The target was an HTH merR-type domain-containing protein, with the sequence: MYTISEVAKLLGVSTHTLRYYEKENILIANRDANGNRLYEESHIKWLQFVMKLKQTQMPIAKIREYARLYLEGEHTTESRLQLLENHRKSIRTQRENLEITEKMLENKIIAYKDSLESK

The starting nanobody, numbered sequentially along its chain, was: QVQLVESGGALVQPGGSLRLSCAASGFTVRRSAMLWYRQAPGKEREWVAGILPFTDSTKYEDSVKGRFTISRDDARNTVYLQMNSLKPEDTAVYYCAKSGADPSGPRKYYWGQGTQVTVSS

The two are predicted to dock like this:
């Protein structure tokens, strides 16, 4: 079991971020007898996944929908799959755009290097 | 440490009513998704109803909508399934479940032992 401060340090996020995720029902932390938040290893694995989805620009509303569908039960498996497949397509598009940008940048760099070598 | 104990299963006539109870320990039902499943003889276990954390938001399998009601009592840490207008096809062992915390992987459930409901004239 981990405290909120331990999870924040482990994942490199603020405790405000973790409280926000709980407020949005993306994460449901356990509570000790005093009402303090306690986290299991499974919560940390889920948070790592959520952070990757955020880094690849999945809207918070879609992450919330995925978490809600999971809680509803196994009958939502196809709906959850569709959410993830749609985001996978978005990631593929992002990757293609980064490749294009990298090639444009490479050409620019080559031009500057040629200019410097011609004195 | 997570324990779920179902009770209230009985033999009832078609059209009758039952209330099932699921007493939970080792966790707080208000903070968990709580689910009812059922398994008829020779069939796979199927989801029946669920209640989401913190809210009174409830979800039902189509064949039980309007007949079954899931609820919880936070003070008793207990979940209920009120079953009305019972039909022979509702005959099954009913299981209370708590889902795991990791939506990114295979679903893990914590199960009770089940309680038998038999609808027969």
């Amino acid at each position: 079991m981990y405290t909120i401060s331990e999870v924040a340090k482990l994942l490199g996020v603020s405790t405000h971020t973790l409280r926000y995720y709980e407020k949005e029902n993306i994460l449901i932390a356990n509570r000790d007898a005093n009402g303090n938040r306690l986290y299991e290893e499974s919560h940390i694995k889920w948070l790592q996944f959520v952070m990757k989805l955020k880094q690849t620009q999945m809207p918070i509303a879609k992450i919330r929908e995925y978490a809600r569908l999971y809680l509803e039960g196994e009958h939502t498996t196809e709906s959850r799959l569709q959410l993830l497949e749609n985001h996978r397509k978005s990631i593929r598009t992002q990757r293609e755009n980064l490749e294009i940008t990298e090639k444009m940048l490479e050409n620019k760099i080559i031009a500057y290097k040629d200019s410097l070598e011609s004195k | 440490q997570v324990q779920l104990v179902e009770s209230g299963g009985a033999l009832v006539q078609p059209g009758g009513s039952l209330r099932l109870s699921c007493a939970a320990s080792g966790f707080t039902v208000r903070r968990s998704a709580m689910l009812w499943y059922r398994q008829a003889p020779g069939k796979e276990r199927e989801w029946v109803a669920g209640i989401l954390p913190f809210t009174d938001s409830t979800k039902y399998e189509d064949s039980v909508k309007g007949r079954f009601t899931i609820s919880r009592d936070d003070a008793r840490n207990t979940v209920y399934l009120q079953m009305n207008s019972l039909k022979p096809e509702d005959t099954a062992v009913y299981y209370c479940a708590k889902s795991g915390a990791d939506p990114s992987g295979p679903r893990k459930y914590y199960w009770g032992q089940g309680t038998q409901v038999t609808v027969s004239s």

All structures and effects were computed rather than measured, with each effect obtained by comparing predicted interfaces.

The first mutant was P53Y+G100Y+P103F. In the binder's CDR2, Pro53 lay against target Ile28 and Leu71. In CDR3, Gly100 grazed target Tyr70, while Pro103 contacted target Trp46, Tyr66 and Tyr70 and made a backbone hydrogen bond to Tyr66. Predicted binding was greatly reduced relative to the start, and the nanobody could not be placed reliably. The aromatic rings may have crowded the interface or reshaped the loops.

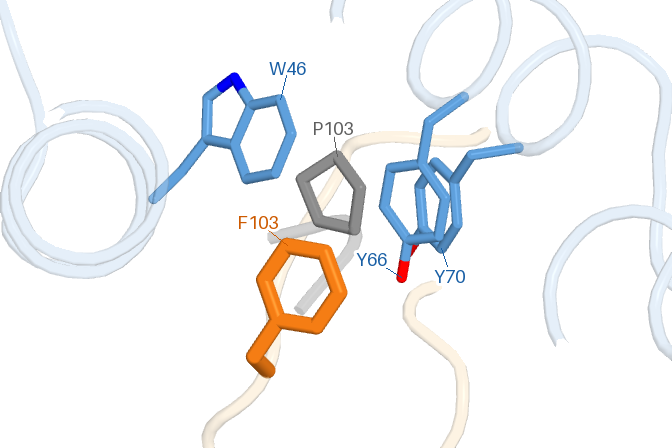
P103F is overlaid on the earlier pose, with the old side chain gray, the new one orange, and target Trp46, Tyr66 and Tyr70 blue. Each close-up shows one of several predicted models, with close polar atoms joined by dashes; the text goes by what most predictions agree on, which may be fewer bonds.

A101T+D102G+R107I altered the binder's CDR3. Ala101 touched target His43, and Asp102 met target Ser42 while its backbone bonded to Tyr70. Arg107 lay along target Tyr70, Gly73 and Glu74, hydrogen bonding to the backbone of the first two. The swaps reduced predicted binding and left the new contacts uncertain. Isoleucine lacks arginine's hydrogen bond donors and glycine loosens a loop, so either could have contributed.

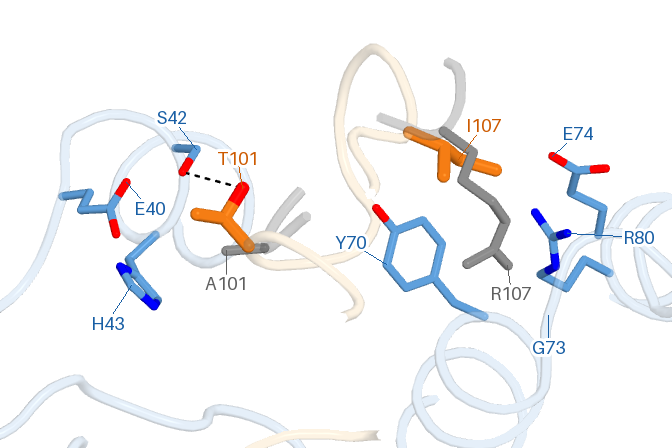
R107I and A101T are shown with target His43, Tyr70, Gly73 and Glu74.

R31Y+Y109F replaced binder Arg31, which sat in CDR1 against target Ile28 and the like-charged target Arg31, and binder Tyr109, which hydrogen bonded to the backbone of target Glu74. Predicted binding was reduced, with no dependable pose. Losing the Tyr109 hydroxyl may have outweighed any relief of charge repulsion.

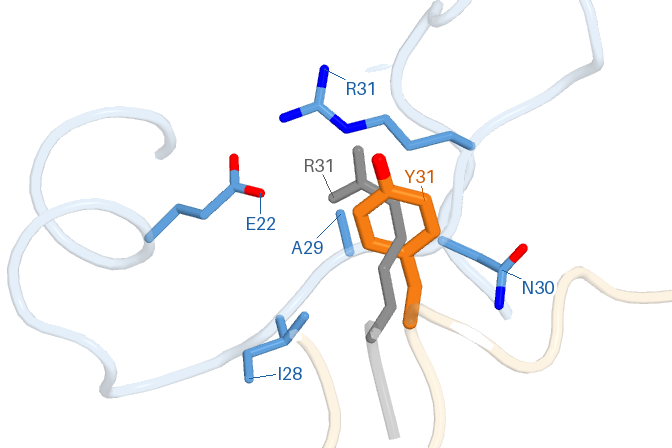
R31Y is shown beside target Glu22, Ile28, Ala29, Asn30 and Arg31.

The single swap P53I changed the CDR2 proline resting on target Ile28 and Leu71. A large reduction in predicted binding followed, and the binding mode was unresolved. Because isoleucine is also nonpolar, the proline's compact shape or backbone restraint probably mattered more than hydrophobicity alone.

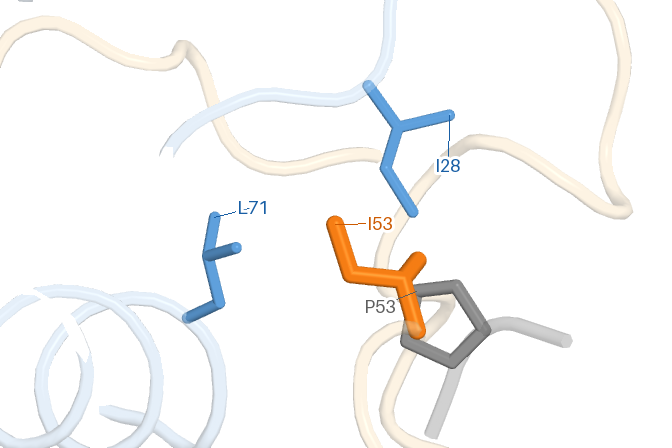
P53I is shown with target Ile28 and Leu71.

R107K kept a positive charge where binder Arg107 bonded to the backbone of target Tyr70 and Gly73, near target Glu74 and Arg80. Predicted binding was sharply reduced. No trustworthy contacts emerged, but charge alone appeared insufficient, perhaps because lysine cannot reproduce the flat array of hydrogen bond donors in arginine's guanidinium group.

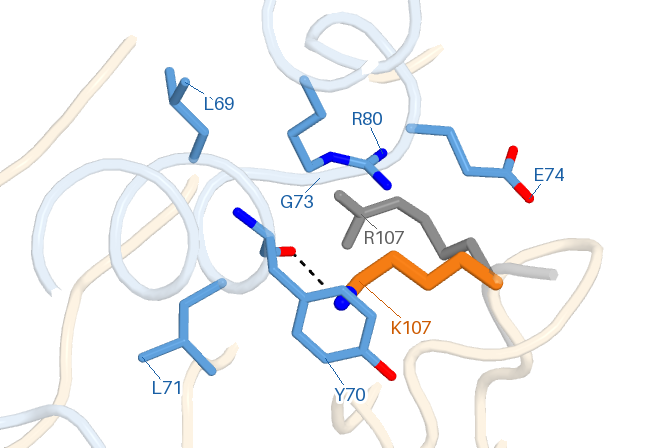
R107K is shown among target Tyr70, Gly73, Glu74 and Arg80.

K108V replaced a CDR3 lysine that only brushed target Tyr70. Predicted binding improved, and this mutant succeeded the start as the running best. Binder Val108 remained peripheral, but binder Asp102 and Ser104 both gained contact with target Trp46. The effect was probably indirect, with the branched valine adjusting how the loop sat.

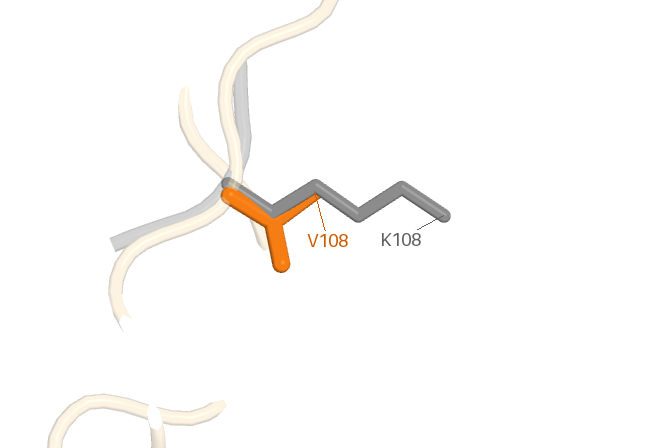
K108V is shown with no target residue near enough to draw.

On the Val108 background, G100A added a methyl group to binder Gly100, which had marginal contact with target Tyr70. This strongly reduced predicted binding and gave no reliable placement. So faint a contact did not explain the loss, although this version of CDR3 may have needed glycine's flexibility.

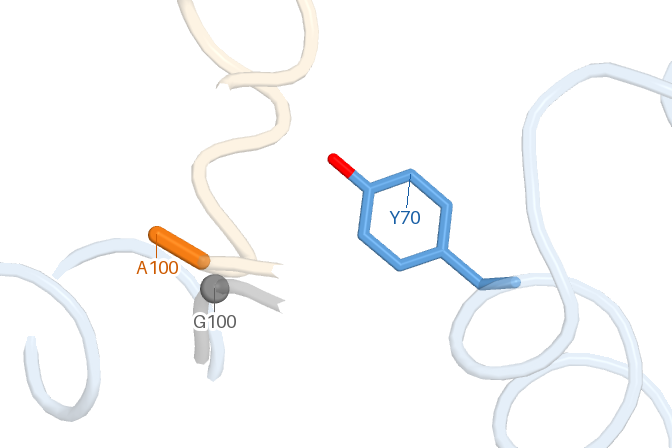
G100A is shown next to target Tyr70.

A33R+S99Y+P103L changed binder Ala33, which touched target Leu71 from CDR1, Ser99, which skimmed target Tyr70 and Leu71, and Pro103, which sat among target Trp46, Tyr66 and Tyr70. Predicted binding was far lower than for the running best, and the geometry was uncertain. A long charged side chain beside a leucine and the loss of the proline ring were both plausible causes.

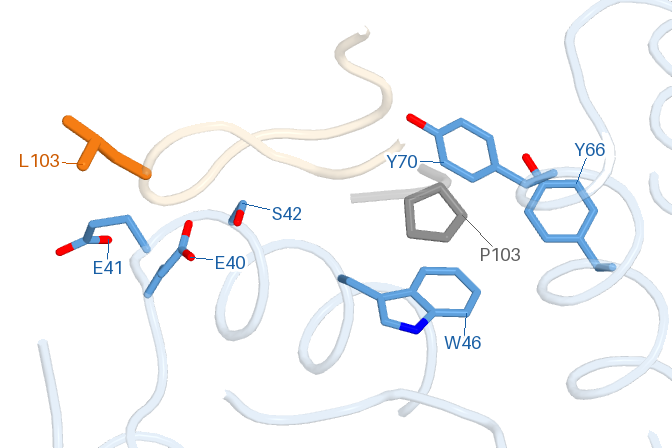
P103L is overlaid on the earlier pose near target Trp46, Tyr66 and Tyr70.

D102Y+S104L put larger, more hydrophobic residues at the CDR3 tip, where Asp102 contacted target Ser42, Lys45 and Trp46, and Ser104 contacted target Trp46 and Phe49. The pair greatly reduced predicted binding. The complex was poorly defined, but this patch, though aromatic, may have had little room for added bulk.

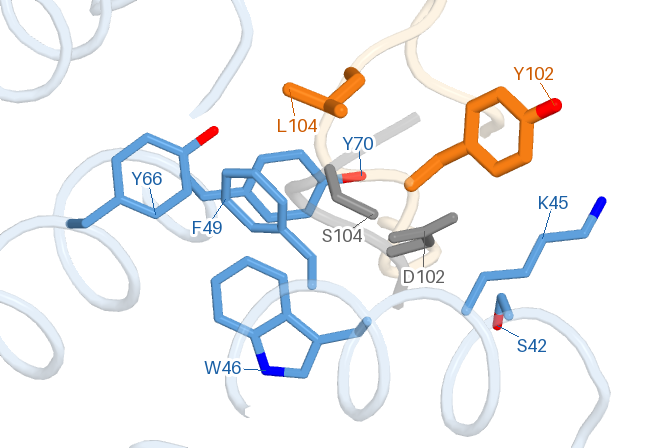
D102Y and S104L are shown with target Ser42, Lys45, Trp46 and Phe49.

R31Y+D102F placed aromatic rings at binder Arg31, next to target Ile28 and Arg31, and at binder Asp102, next to target Ser42, Lys45 and Trp46. Predicted binding was heavily reduced, and new contacts could not be assigned. Exchanging a small acid near a lysine for a bulky nonpolar ring was a possible cost, though the swaps were not separated.

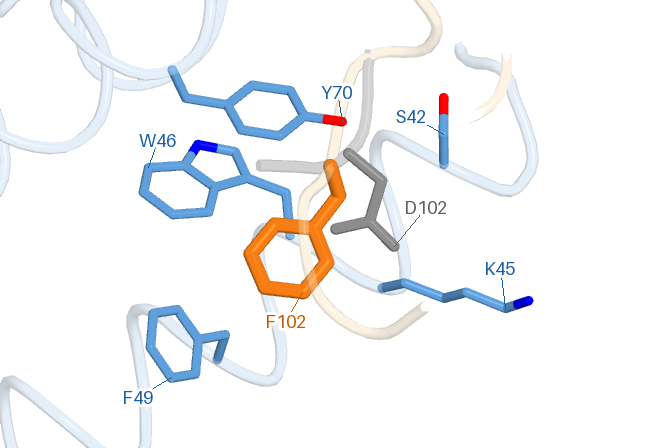
D102F is shown against target Ser42, Lys45 and Trp46.

L52T+G100A+R107H involved binder Leu52, which leaned on target Arg68 and Leu71 from CDR2, Gly100, at the edge of target Tyr70, and Arg107, bonded to the backbone of target Tyr70 and Gly73. The result was much reduced predicted binding, without a credible pose. Histidine probably lacked arginine's reach, and G100A alone had already been costly on this background.

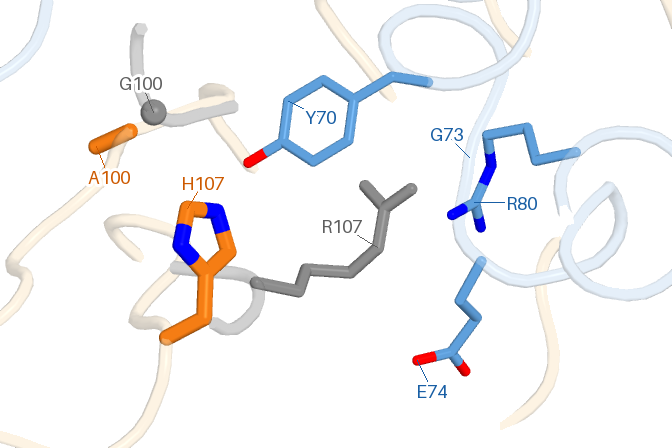
R107H and G100A are overlaid on the earlier pose with target Tyr70, Gly73, Glu74 and Arg80.

D102W+P103W+V108P replaced binder Asp102, beside target Ser42, Lys45 and Trp46, Pro103, against target Trp46, Tyr66 and Tyr70, and Val108, just reaching target Tyr70. Predicted binding was severely reduced, and the orientation of the nanobody was unclear. Adjacent tryptophans may have overfilled the site, while relocating a proline could have distorted CDR3.

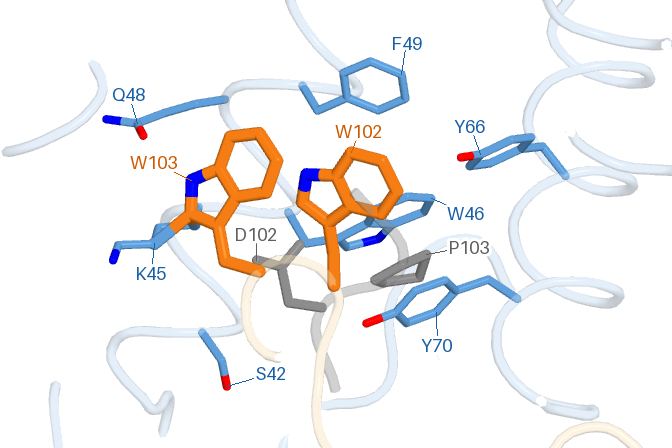
D102W and P103W are shown with target Lys45, Trp46, Phe49, Tyr66 and Tyr70.

D102N+P103T+Y109G neutralized binder Asp102 near target Lys45, replaced binder Pro103 in the target's aromatic cluster, and removed the binder Tyr109 side chain that bonded to target Glu74. Together the swaps reduced predicted binding by a wide margin. No interface could be modelled with confidence. Since little bulk was added, lost loop restraint or polar contacts seemed likelier than crowding.

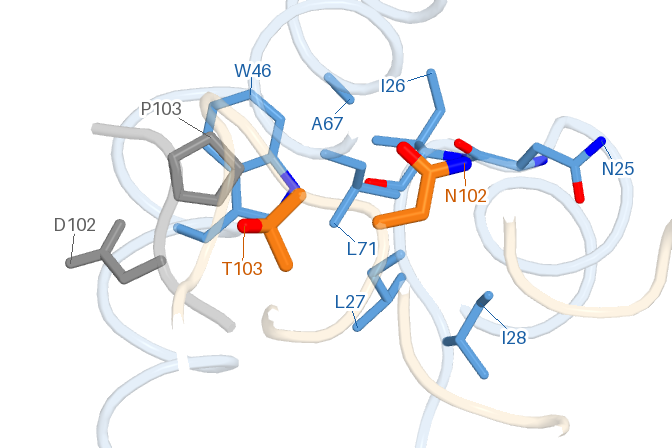
P103T and D102N are overlaid on the earlier pose near target Leu27, Ile28, Trp46 and Leu71.

S104R+R107L+Y109R changed binder Ser104, which touched target Trp46 and Phe49, along with binder Arg107 and Tyr109, which between them bonded to the backbone of target Tyr70, Gly73 and Glu74. Predicted binding was greatly reduced, leaving the pose in doubt. Leucine's side chain cannot make those bonds, and the added arginines may have fitted poorly.

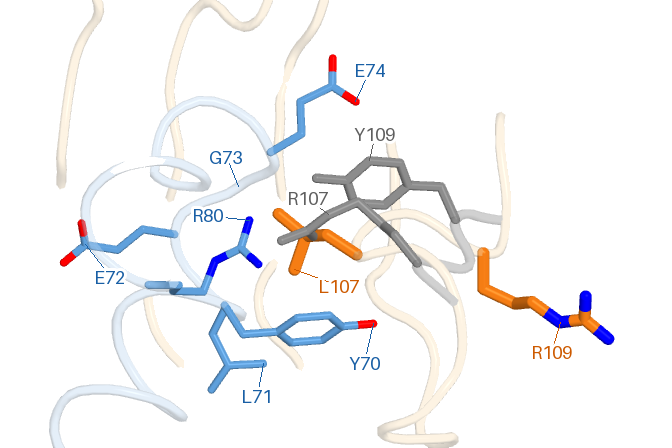
R107L and Y109R are overlaid on the earlier pose with target Tyr70, Gly73, Glu74 and Arg80.

F54L+S99L+V108K exchanged binder Phe54, which contacted target Ile28 from CDR2, and Ser99, which scarcely reached target Tyr70 and Leu71, and returned peripheral position 108 to lysine. The combination improved predicted binding and became the running best. Leu54 retained the contact with target Ile28, and Leu99 now sat against target Tyr70 and Leu71. Binder Thr28 gained hydrogen bonds to target Asn30 and Arg31, while binder Ala33, Tyr37 and Trp47 lost contact with target Leu71, Glu74 and His75, respectively. Leucine may have filled a hydrophobic gap at position 99, but no swap could be credited individually.

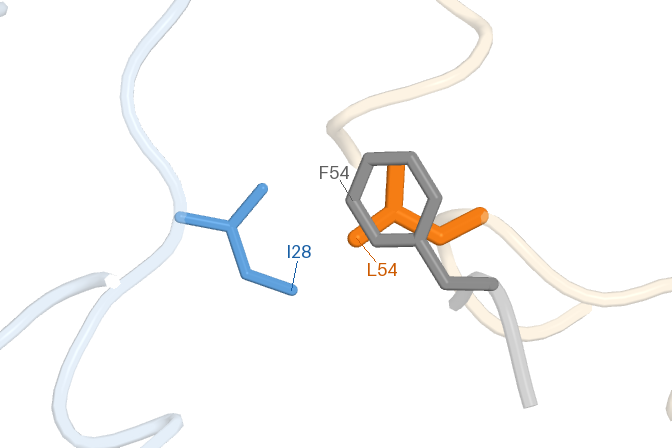
F54L is shown beside target Ile28.

R31Y+G100A was made on this new background. Binder Arg31 lay along target Ile28, Ala29, Asn30 and Arg31 and formed a salt bridge with target Glu22, while the backbone of binder Gly100 bonded to target Tyr70. Predicted binding was improved, and both swaps entered the running best. Tyr31 covered the same stretch without the salt bridge or the like-charge pairing, and Ala100 kept the backbone bond. Binder Asp102 and Tyr109 gained hydrogen bonds to target Tyr70 and Glu74, respectively, although packing was lost between binder Thr28 and target Asn30 and between binder Pro103 and target Tyr66. Both swaps had appeared in poorer mutants, so their value probably depended on context, perhaps including the neighboring Leu99.

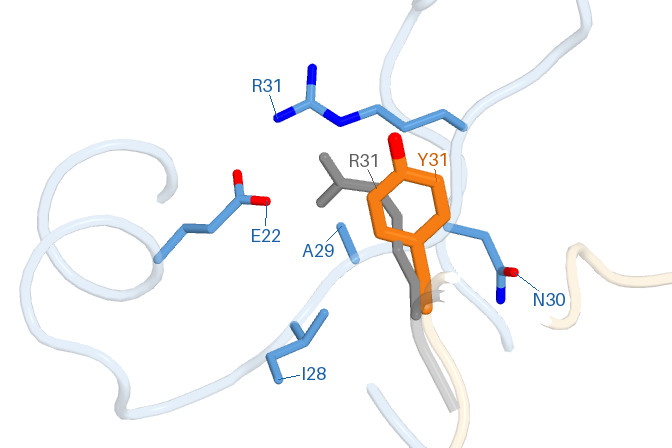
R31Y is shown along target Ile28 to Arg31, together with target Glu22.

A101G+D102Y+S104K altered binder Ala101, on target His43, Asp102, on target Ser42, and Ser104, on target Trp46 and Phe49. The last two also made backbone hydrogen bonds to target Tyr70 and Tyr66, respectively. Predicted binding was steeply reduced. Gly101 made only glancing contacts, Tyr102 lay against target Leu27, Trp46, Tyr70 and Leu71, and Lys104 kept only target Phe49. Binder Ser32 gained a bond to target Asn30, but binder Pro103 left target Trp46 and binder Tyr31 left target Ala29. The loop tip had apparently shifted, sacrificing both backbone bonds.

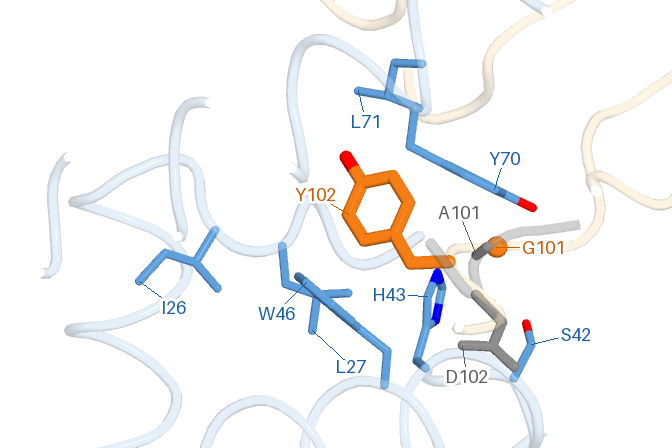
D102Y and A101G are shown with target Leu27, Ser42, His43, Trp46, Tyr70 and Leu71.

L52E+D102Y replaced binder Leu52, which rested on target Leu71, and binder Asp102, which touched target Ser42 and bonded through its backbone to target Tyr70. Predicted binding was again greatly reduced. Glu52 found no consistent partner, and Tyr102 contacted target Trp46 without the backbone bond. Binder Thr28 and Ala101 gained hydrogen bonds to target Asn30 and Ser42, but binder Ser104 lost its bond to target Tyr66 and binder Tyr31 lost target Ala29. A carboxylate likely suited the leucine surface poorly, and tyrosine may have displaced the loop tip.

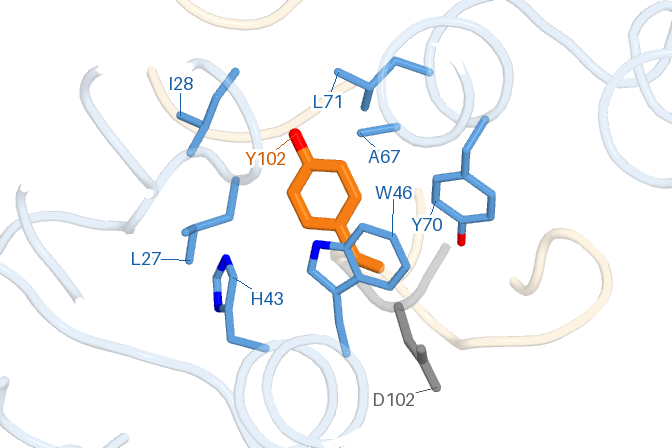
D102Y is shown among target Leu27, His43, Trp46, Tyr70 and Leu71.

The best design overall carried R31Y+F54L+S99L+G100A. Its interface was modelled with confidence, and its predicted binding was greatly improved over the start. Its sequence was: QVQLVESGGALVQPGGSLRLSCAASGFTVRYSAMLWYRQAPGKEREWVAGILPLTDSTKYEDSVKGRFTISRDDARNTVYLQMNSLKPEDTAVYYCAKLAADPSGPRKYYWGQGTQVTVSS

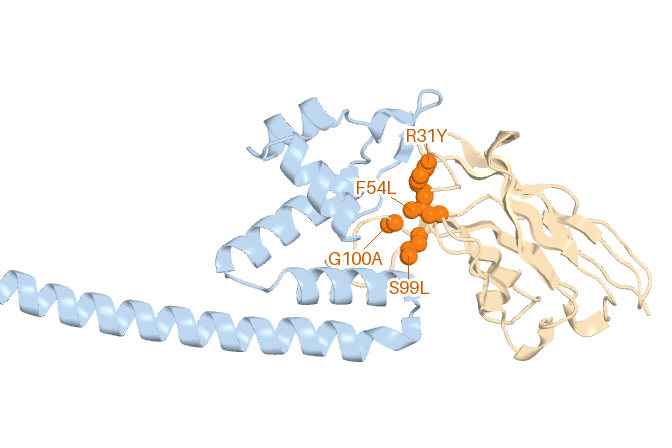
The final complex is shown with the target pale blue, the binder pale orange, and side chains differing from the start as orange spheres.

The predictions favored a binder whose CDR3 fitted closely around target Trp46, Phe49, Tyr66, Tyr70 and Leu71. Hydrophobic Leu99 covered target Tyr70 and Leu71, followed by compact Ala100, Ala101, Asp102, Pro103 and Ser104, a stretch whose backbone bonded to target Tyr66 and Tyr70. Position 107 favored arginine, which bonded to the target backbone and paired with target Glu74. Binder Tyr109 offered a hydrogen bond to the same glutamate, and binder Lys98 formed a salt bridge with target Glu40. In the other loops, the preferred set was an uncharged aromatic Tyr31 along target Ile28 to Arg31, with nonpolar Leu52, Pro53 and Leu54 over target Leu71 and Ile28.

Single swaps argued against replacing binder Pro53 or Arg107, even with residues of similar hydrophobicity or charge. Combined swaps suggested avoiding large side chains at binder positions 102 to 104, polar residues at 52 and loss of the Tyr109 hydroxyl. Alanine at 100 was favored only alongside the other final swaps, so the predictions supported keeping them as a set.